# Chemistry at the Interface of an Fv with a MaoC-like Domain

The surface that the binder covers is a compact patch where the end of a helix meets several loops. The target is a MaoC-like domain-containing protein from the Terrabacteria group, and the binder is an antibody Fv made of two chains, VH and VL. Both are numbered sequentially along the sequences shown.

Target sequence: MNNYPTMSTVQIGDELPKMKKQASEAELFLYSAASFNPHRIHYDRAYANFEGHDDLVVHGPLQGSWLTQFVTDWAGPRARLLSIEWQNRASAFVGDELIFAGTVTAIDQANTSVELEISEKNIDGTLLMPAKANVRLAGA

Starting Fv: VH: QVQLQESGPGLVKPSETLSLTCTVSGSSIEKFSWHWVRQPPGKGLEGLGVIFTYGNKFYNSALMSRVTISKDNSKSQVSLKMSSLTAADTAVYYCARRKTGTRDSVWGQGTTVTVSS VL: DIQMTQSPSSLSASLGDRVTISCSASQGIGARLNWYQQKPDGTVKLLIYYADNLKSGVPSRFSGSGSGTDYTLTISSLQPEDIATYYCQQGFRGIPTFGGGTKLEIK

Predicted structure:
Amino acid sequence: MNNYPTMSTVQIGDELPKMKKQASEAELFLYSAASFNPHRIHYDRAYANFEGHDDLVVHGPLQGSWLTQFVTDWAGPRARLLSIEWQNRASAFVGDELIFAGTVTAIDQANTSVELEISEKNIDGTLLMPAKANVRLAGA
Amino acid sequence: QVQLQESGPGLVKPSETLSLTCTVSGSSIEKFSWHWVRQPPGKGLEGLGVIFTYGNKFYNSALMSRVTISKDNSKSQVSLKMSSLTAADTAVYYCARRKTGTRDSVWGQGTTVTVSS
Amino acid sequence: DIQMTQSPSSLSASLGDRVTISCSASQGIGARLNWYQQKPDGTVKLLIYYADNLKSGVPSRFSGSGSGTDYTLTISSLQPEDIATYYCQQGFRGIPTFGGGTKLEIK
Repeated sequence: MNNYPTMSTVQIGDELPKMKKQASEAELFLYSAASFNPHRIHYDRAYANFEGHDDLVVHGPLQGSWLTQFVTDWAGPRARLLSIEWQNRASAFVGDELIFAGTVTAIDQANTSVELEISEKNIDGTLLMPAKANVRLAGA
Repeated sequence: QVQLQESGPGLVKPSETLSLTCTVSGSSIEKFSWHWVRQPPGKGLEGLGVIFTYGNKFYNSALMSRVTISKDNSKSQVSLKMSSLTAADTAVYYCARRKTGTRDSVWGQGTTVTVSS
Repeated sequence: DIQMTQSPSSLSASLGDRVTISCSASQGIGARLNWYQQKPDGTVKLLIYYADNLKSGVPSRFSGSGSGTDYTLTISSLQPEDIATYYCQQGFRGIPTFGGGTKLEIK
């Protein structure tokens, strides 16, 4: 049974359950098509190497969508994502295991909302995307 | 722990071919890019070339006719060959491991090559 | 190949001084710039990657900044162990290329 957070249960310092993602070449192809982003670094290894990347690059907006999914999976169907923002600090590559983590850093009882500090890191521990989100939770 | 050790002849005659080996411990060869960089006496660092995870290569445009980089995964080695040596090729030669553009950079201690009659 | 122009070529400063080293690329490199330290014994270490990201274990007195074609390495308070030659290096396209180096000495 999923116990989604509410304003009555959430505490500063609460950790979100970690999420993992690992992009395949097929997923990068589908995302390029869906987003109309034909940049060669996402599907052409020789070109990615030419641009100084070791392998095919995961789209920044795809990583952003995973950050969004990470928050909404935690917050549940009764919550509303009010805002999310991230920075692109380092690239993610096809086949990398990407680890999402987050912590509740603020609670606003008057507005029934919480602030999250979240991150995406690779298996080496490199910070790829620091992020912040603001989420309205259910009252009880 | 990753360690890179360059080895080679030390002294080479003009017109001959230089062969250098970088022996890698603590790291797979296949999952990284490997670079050769040299430094002539009293001068700065000069990139010679790179070999990427799937074998794609780029060489310094001024030297590309004379330089070949290869790797041998079974021996954990990255190699440099440079033909038609002159005194201008006297330098300390380094190998380096790179990943994801700029974050990962592990260097060997370098090996001195002198080109002299 | 992308050319990297580094200035000054040498620099002499007192302990505790703030030191600034500049690097300019022949084209925009999208912050794909590293800073390396080469100690007098020849040892080369990465200090900063992606223009402003400090490598783990590097003292916080080191910092980087810049965008487009122009980049800067700063040492906020010079220490004796900072005697070295500093190189910028682009990793944007083609073969990575280095600046000419800046030799840093203590007065």

On the target, R45, A46, N49, F50 and E51 are helical. Around them lie the loop residues G52, H53, D54 and D55, a second loop with R89, A90, S91 and F93, and a third running from N122 to L127. The patch is therefore mixed: an exposed aromatic ring at F50, acidic groups at E51, D54, D55 and D124, and a basic one at R89.

Every structure and every effect on binding described here is computed by a structure prediction model; these are plausible estimates, and none has been measured. The starting Fv, which serves as the first lead, has no confidently predicted pose on the target.

## The CDR-H2 loop

The first candidate carries the VH substitution Y54M. Y54 lies in CDR-H2, and with no reliable pose its contacts in the starting Fv are unknown. The substitution is predicted to diminish binding, and the lead is unchanged. M54 has no dependable placement either, so contacts cannot explain the result; the exchange gives up an aromatic ring and a hydroxyl for a flexible, nonpolar chain.

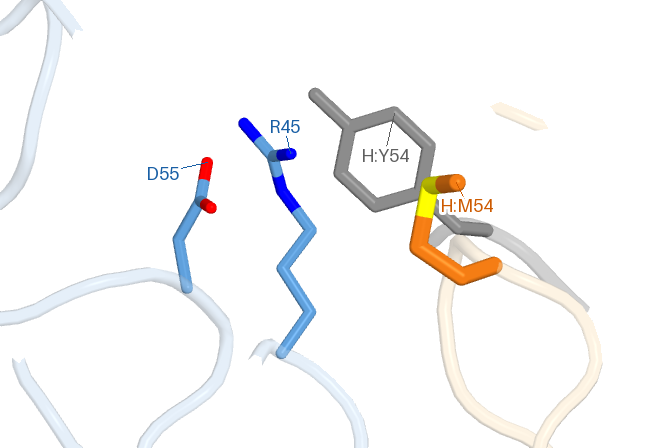
VH Y54M, with the old side chain in gray, the new one in orange and target residues R45 and D55 in blue. Each close-up shows one of several predicted models, with close polar atoms joined by dashes; the text goes by what most predictions agree on, which may be fewer bonds.

Two positions earlier in the same loop, VH F52I replaces an aromatic side chain with a smaller, branched aliphatic one. The contacts of F52 are equally uncertain at this stage. This candidate is predicted to be deleterious and is set aside. The pose remains unclear, but loss of the aromatic ring is a possible cause.

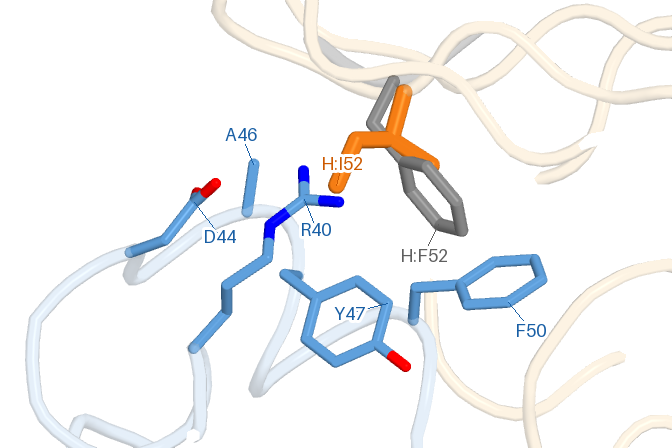
VH F52I, with the old binder laid onto the new pose and target residues R40, D44, A46, Y47 and F50 drawn.

The next candidate combines three substitutions: F52D and Y54Q in CDR-H2 of VH, and F92H in CDR-L3 of VL. None of the three original residues has a confidently modelled contact. Predicted binding is weaker, and the starting Fv remains the lead. All three changes replace an aromatic or largely nonpolar group with a more polar one, but they arrive together and without a clear pose, so the loss cannot be assigned to any of them.

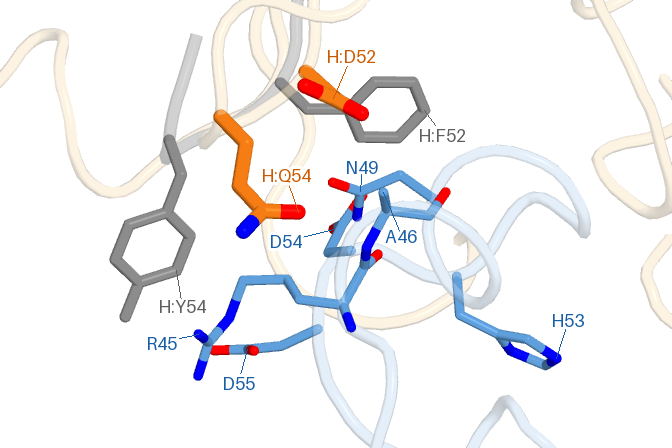
VH F52D and Y54Q, with target residues R45, A46, N49, H53, D54 and D55 drawn.

Between those two aromatic residues sits T53, a small polar residue whose contacts are also unresolved. The candidate T53R puts a long, positively charged side chain there. It is predicted to be beneficial and becomes the current lead. R53 is modelled in a salt bridge with target D55, and this pairing of opposite charges is the likely reason.

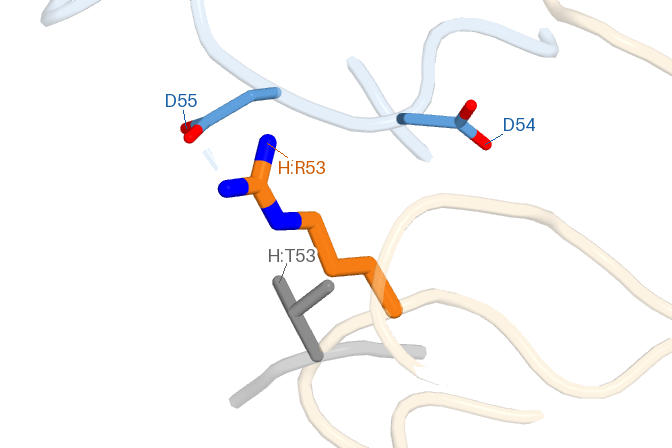
VH T53R beside target residues D54 and D55.

## CDR-L3 and CDR-H3 beside the helix

In CDR-L3 of VL, G94 hydrogen-bonds through its backbone to the backbone of target F50. The substitution G94A adds a single methyl group. It is predicted to boost binding, and this candidate takes over as the lead. A94 keeps the backbone hydrogen bond and also packs against F50, a small nonpolar gain that may account for the improvement. Elsewhere, VL R32 now packs against H53 and VL Y49 against T126, while VL R93 loses a salt bridge with E51.

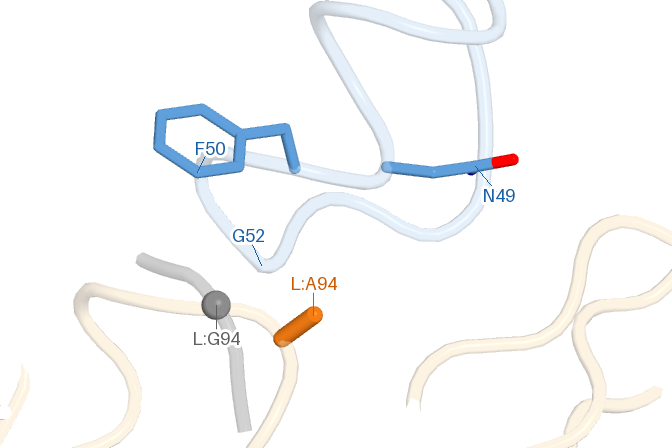
VL G94A, with the old binder laid onto the new pose and target residues N49, F50 and G52 drawn.

R103 in CDR-H3 of VH hydrogen-bonds to the backbone of target D124 and packs against that residue. R103F exchanges its charge for an aromatic ring. The predicted effect is neutral, and the current lead is retained. F103 makes no steady contact with the target, but VH K99 now packs against D124 and VL N53 hydrogen-bonds to R89. These gains may offset what is lost, including a hydrogen bond from VH T100 to the backbone of G52.

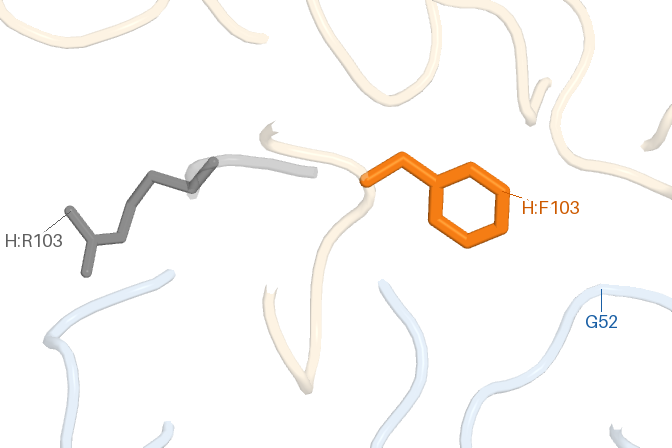
VH R103F, with the old binder laid onto the new pose and target residue G52 drawn.

## Both chains around F50 and R89

The lead now has a pose that shows VH F52 packing against target N49 and D54. F52L keeps a nonpolar side chain but removes the ring. Predicted binding is far weaker, and the candidate is dropped. L52 has no confident placement. As with F52I, the likely inference is that aliphatic bulk does not replace the flat aromatic surface.

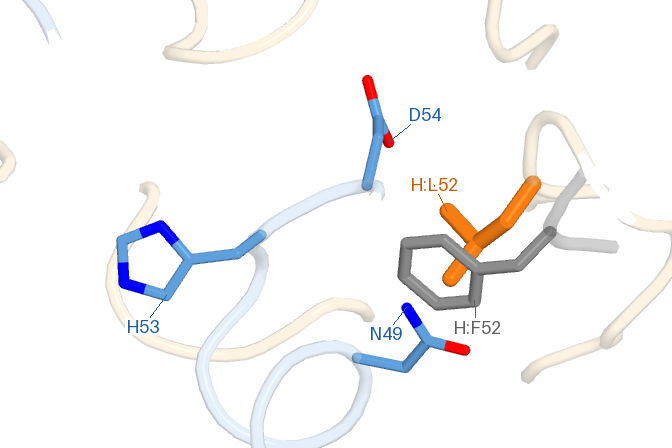
VH F52L, with target residues N49, H53 and D54 drawn.

Another candidate joins G101N in CDR-H3 of VH to N53Y in CDR-L2 and F92A in CDR-L3 of VL. G101 has no steady contact; N53 lies at the margin of R89 and L127, and F92 only grazes E51 and G52. Together the substitutions are predicted to be beneficial, and all three are carried forward in the new lead. Y53 packs against R89, T126 and L127 and hydrogen-bonds to the backbone of L127. N101 packs against A90, while A92 remains peripheral. The broad contact made by Y53 is a plausible contributor, but the three effects are not separated.

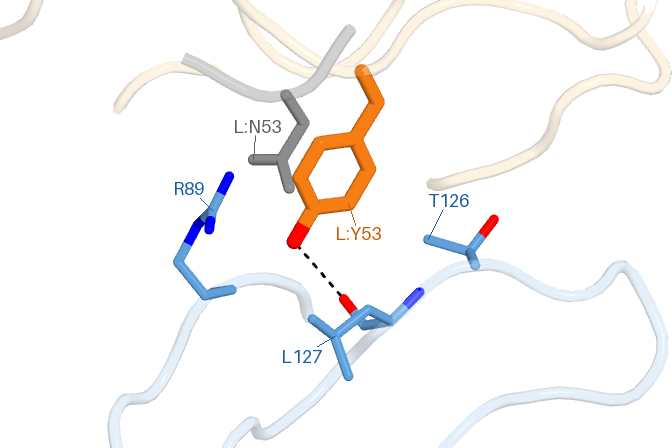
VL N53Y, with target residues R89, T126 and L127 drawn.

The following candidate again has three substitutions: VH F52S, VL Y49H in the framework and VL R93K in CDR-L3. F52 packs against N49 and D54, Y49 packs against T126 and hydrogen-bonds to it, and R93 packs against F50. The combination is predicted to diminish binding, so the lead stands. S52 still touches N49 and gains a hydrogen bond to it, and K93 adds a salt bridge with E51, but H49 has no steady contact. The lost contacts of F52 and Y49 may outweigh the new polar ones, though the shares cannot be divided.

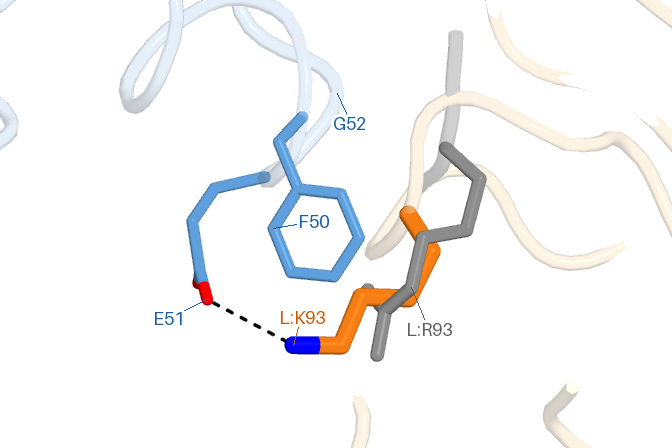
VL R93K, with target residues F50, E51 and G52 drawn.

VH R98, in CDR-H3, hydrogen-bonds to the backbone of target G52. R98Y replaces the charged chain with an aromatic one. Predicted binding is weaker, and the candidate is not kept. Y98 makes only marginal contact with D54; the salt bridge between VH K99 and D124 and the hydrogen bond from VH T100 to G52 disappear as well. Loss of these polar contacts is the likely reason.

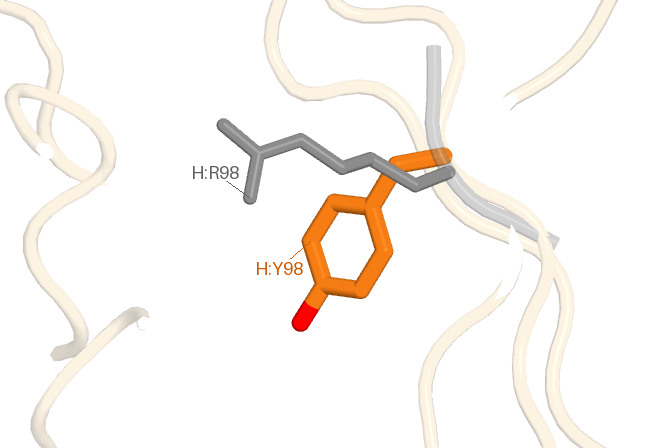
VH R98Y, with the old binder laid onto the new pose and no target residue close enough to be drawn.

At position 53 of VL, Y53E trades the tyrosine, with its packing against R89, T126 and L127 and its hydrogen bond to the backbone of L127, for a negative charge. This is predicted to be deleterious, leaving the lead in place. E53 does form a salt bridge with R89, but the other contacts of Y53 are gone. One charge pair apparently does not repay the loss of a broad aromatic contact.

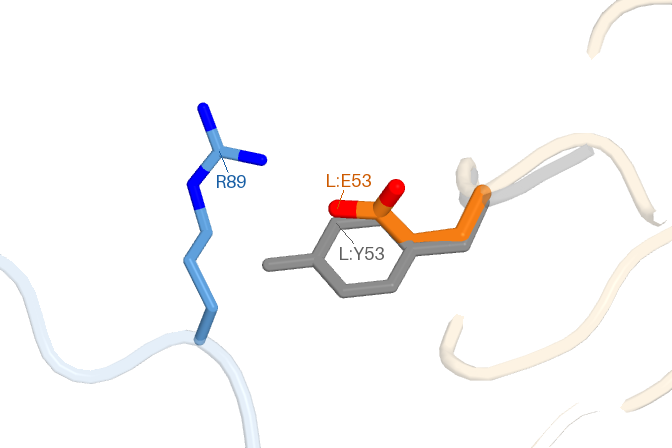
VL Y53E, with the old binder laid onto the new pose and target residue R89 drawn.

A94L returns to CDR-L3 of VL, where A94 packs against F50 and shares a backbone hydrogen bond with it. The larger leucine is predicted to diminish binding sharply, and alanine is retained. L94 has no confident pose. The extra bulk is probably hard to fit so close to the helix.

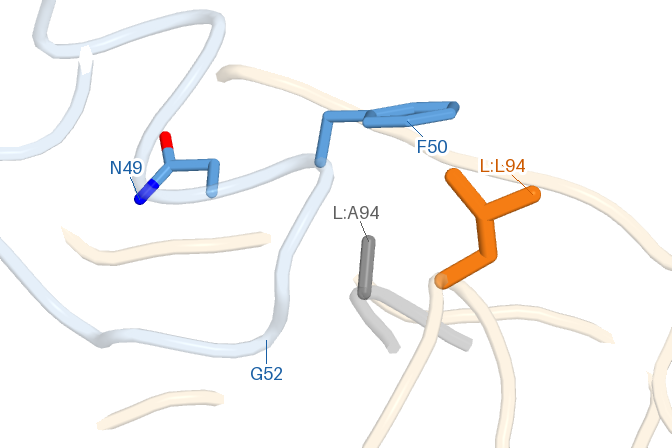
VL A94L, with target residues N49, F50 and G52 drawn.

## CDR-H3 among the target loops

Three VH substitutions come together next: F58L in CDR-H2, and R98D and N101Q in CDR-H3. F58 packs against N49 and F50, R98 hydrogen-bonds to the backbone of G52, and N101 packs against A90. The candidate is predicted to bind more weakly and is rejected. Q101 gains hydrogen bonds to S91, D96 and N122 and packs against S91 and F93, yet L58 and D98 keep only marginal contacts, and VH T100 loses several of its own. The new contacts at Q101 do not compensate, but which substitution does the harm is unresolved.

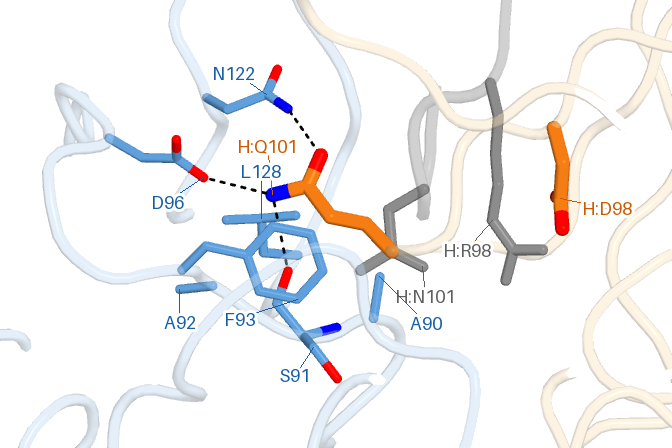
VH R98D and N101Q, with target residues A90, S91, A92, F93, D96, N122 and L128 drawn.

A94Q tests a longer, polar side chain at the same VL position beside F50, where alanine contributes its packing and backbone hydrogen bond. Predicted binding is much weaker, and the lead does not change. Q94 retains both contacts, so they do not explain the drop. VH T100 loses side-chain hydrogen bonds to the backbones of G52 and D54, and the greater size of glutamine, like that of leucine, may disturb the fit.

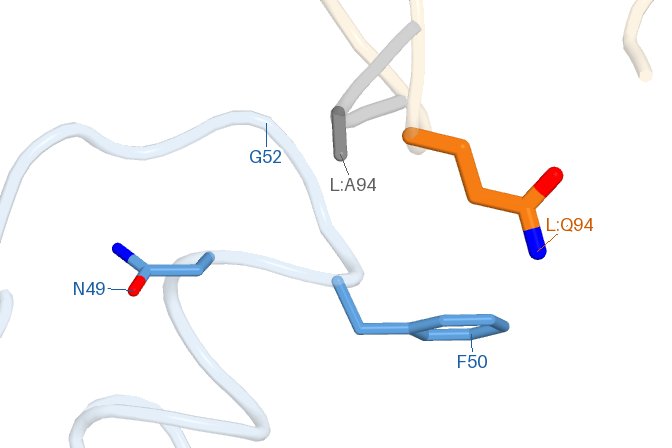
VL A94Q, with target residues N49, F50 and G52 drawn.

In CDR-H3, N101 of VH packs against A90. N101R introduces a long, positively charged chain. The candidate is predicted to be deleterious and goes no further. R101 packs against F93 and forms a salt bridge with D96, but VH K99 loses its salt bridge with D124, and T100 loses hydrogen bonds to G52 and D54. The larger residue probably gains its contacts at the expense of its neighbours'.

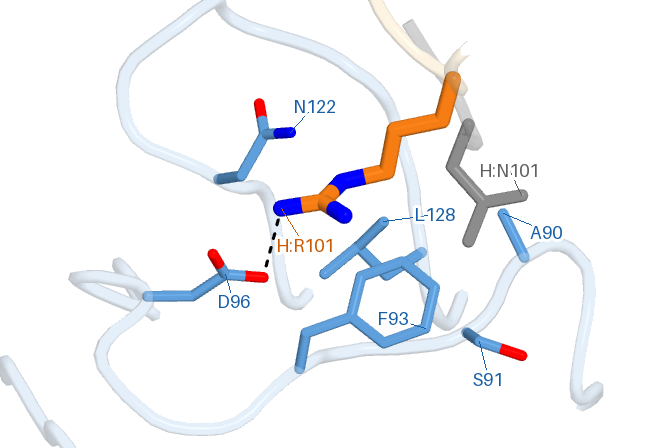
VH N101R, with target residues A90, S91, F93, D96, N122 and L128 drawn.

T100, next to it in VH, packs against F93 and forms hydrogen bonds with G52 and D54. T100S removes one methyl group and keeps the hydroxyl. It is predicted to boost binding and becomes the current lead. S100 shows the same contacts as T100, so the contacts do not explain the gain; an easier fit for the smaller side chain is only a possibility.

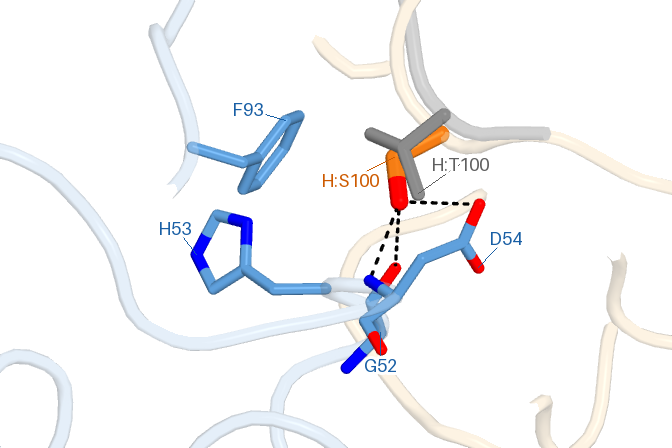
VH T100S, with target residues G52, H53, D54 and F93 drawn.

S105, near the end of CDR-H3 in VH, has no steady contact with the target. S105D adds a negative charge. The substitution is predicted to be deleterious, and S105 stays. D105 makes no steady contact either, but VH S100 loses hydrogen bonds to D54, and VH N56 no longer packs against A46. Another negative charge may be poorly suited to a surface already rich in acidic groups.

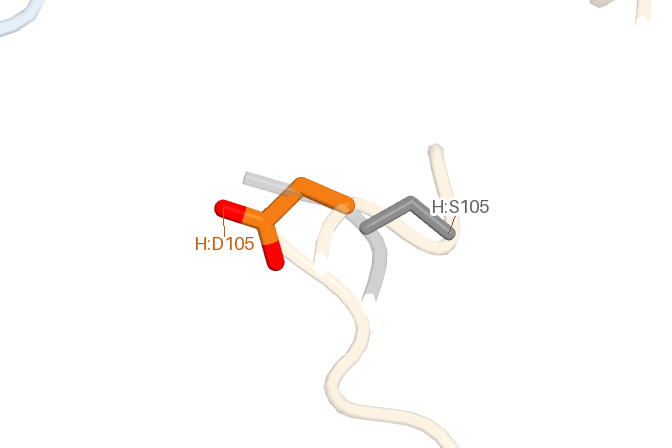
VH S105D, with no target residue close enough to be drawn.

## The resulting complex

The best design overall is the lead that includes T100S. It also carries T53R and G101N in VH, and N53Y, F92A and G94A in VL. Its predicted binding is far stronger than that of the starting Fv, and its modelled interface is moderately confident.

Final Fv: VH: QVQLQESGPGLVKPSETLSLTCTVSGSSIEKFSWHWVRQPPGKGLEGLGVIFRYGNKFYNSALMSRVTISKDNSKSQVSLKMSSLTAADTAVYYCARRKSNTRDSVWGQGTTVTVSS VL: DIQMTQSPSSLSASLGDRVTISCSASQGIGARLNWYQQKPDGTVKLLIYYADYLKSGVPSRFSGSGSGTDYTLTISSLQPEDIATYYCQQGARAIPTFGGGTKLEIK

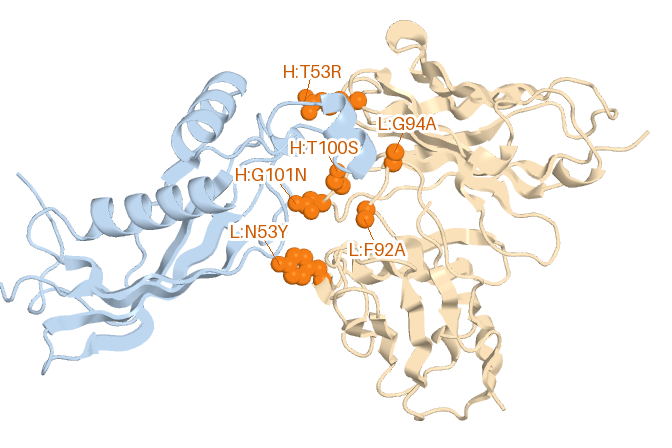
The whole final complex, with the target in pale blue, the binder in pale orange and the side chains that differ from the start as orange spheres.

## What this target wants from a binder

The predictions favor an aromatic side chain at VH 52, packed against N49 and D54: isoleucine and leucine both fare worse, and aspartate and serine appear only in weaker combinations. Tyrosine is also favored over methionine at VH 54, where it finally packs against R45 and D55. Arginine at VH 53 is beneficial when introduced, although its early salt bridge with D55 is not among the contacts of the final model.

In CDR-H3, serine at VH 100 serves the G52–D54 loop, and R98 is better kept than changed to tyrosine. Asparagine at VH 101 is favored over arginine, while its advantage over glycine or glutamine rests on combined changes. R103 tolerates phenylalanine, and an added acid at VH 105 is best avoided.

On the VL side, F50 calls for a very small residue at position 94: alanine improves on glycine, whereas leucine and glutamine are strongly disfavored. Tyrosine at VL 53 suits R89, T126 and L127 better than glutamate does. In general, the predictions favor aromatic packing and well-placed polar groups, and they caution against bulk beside F50 and against judging a substitution by a single new salt bridge.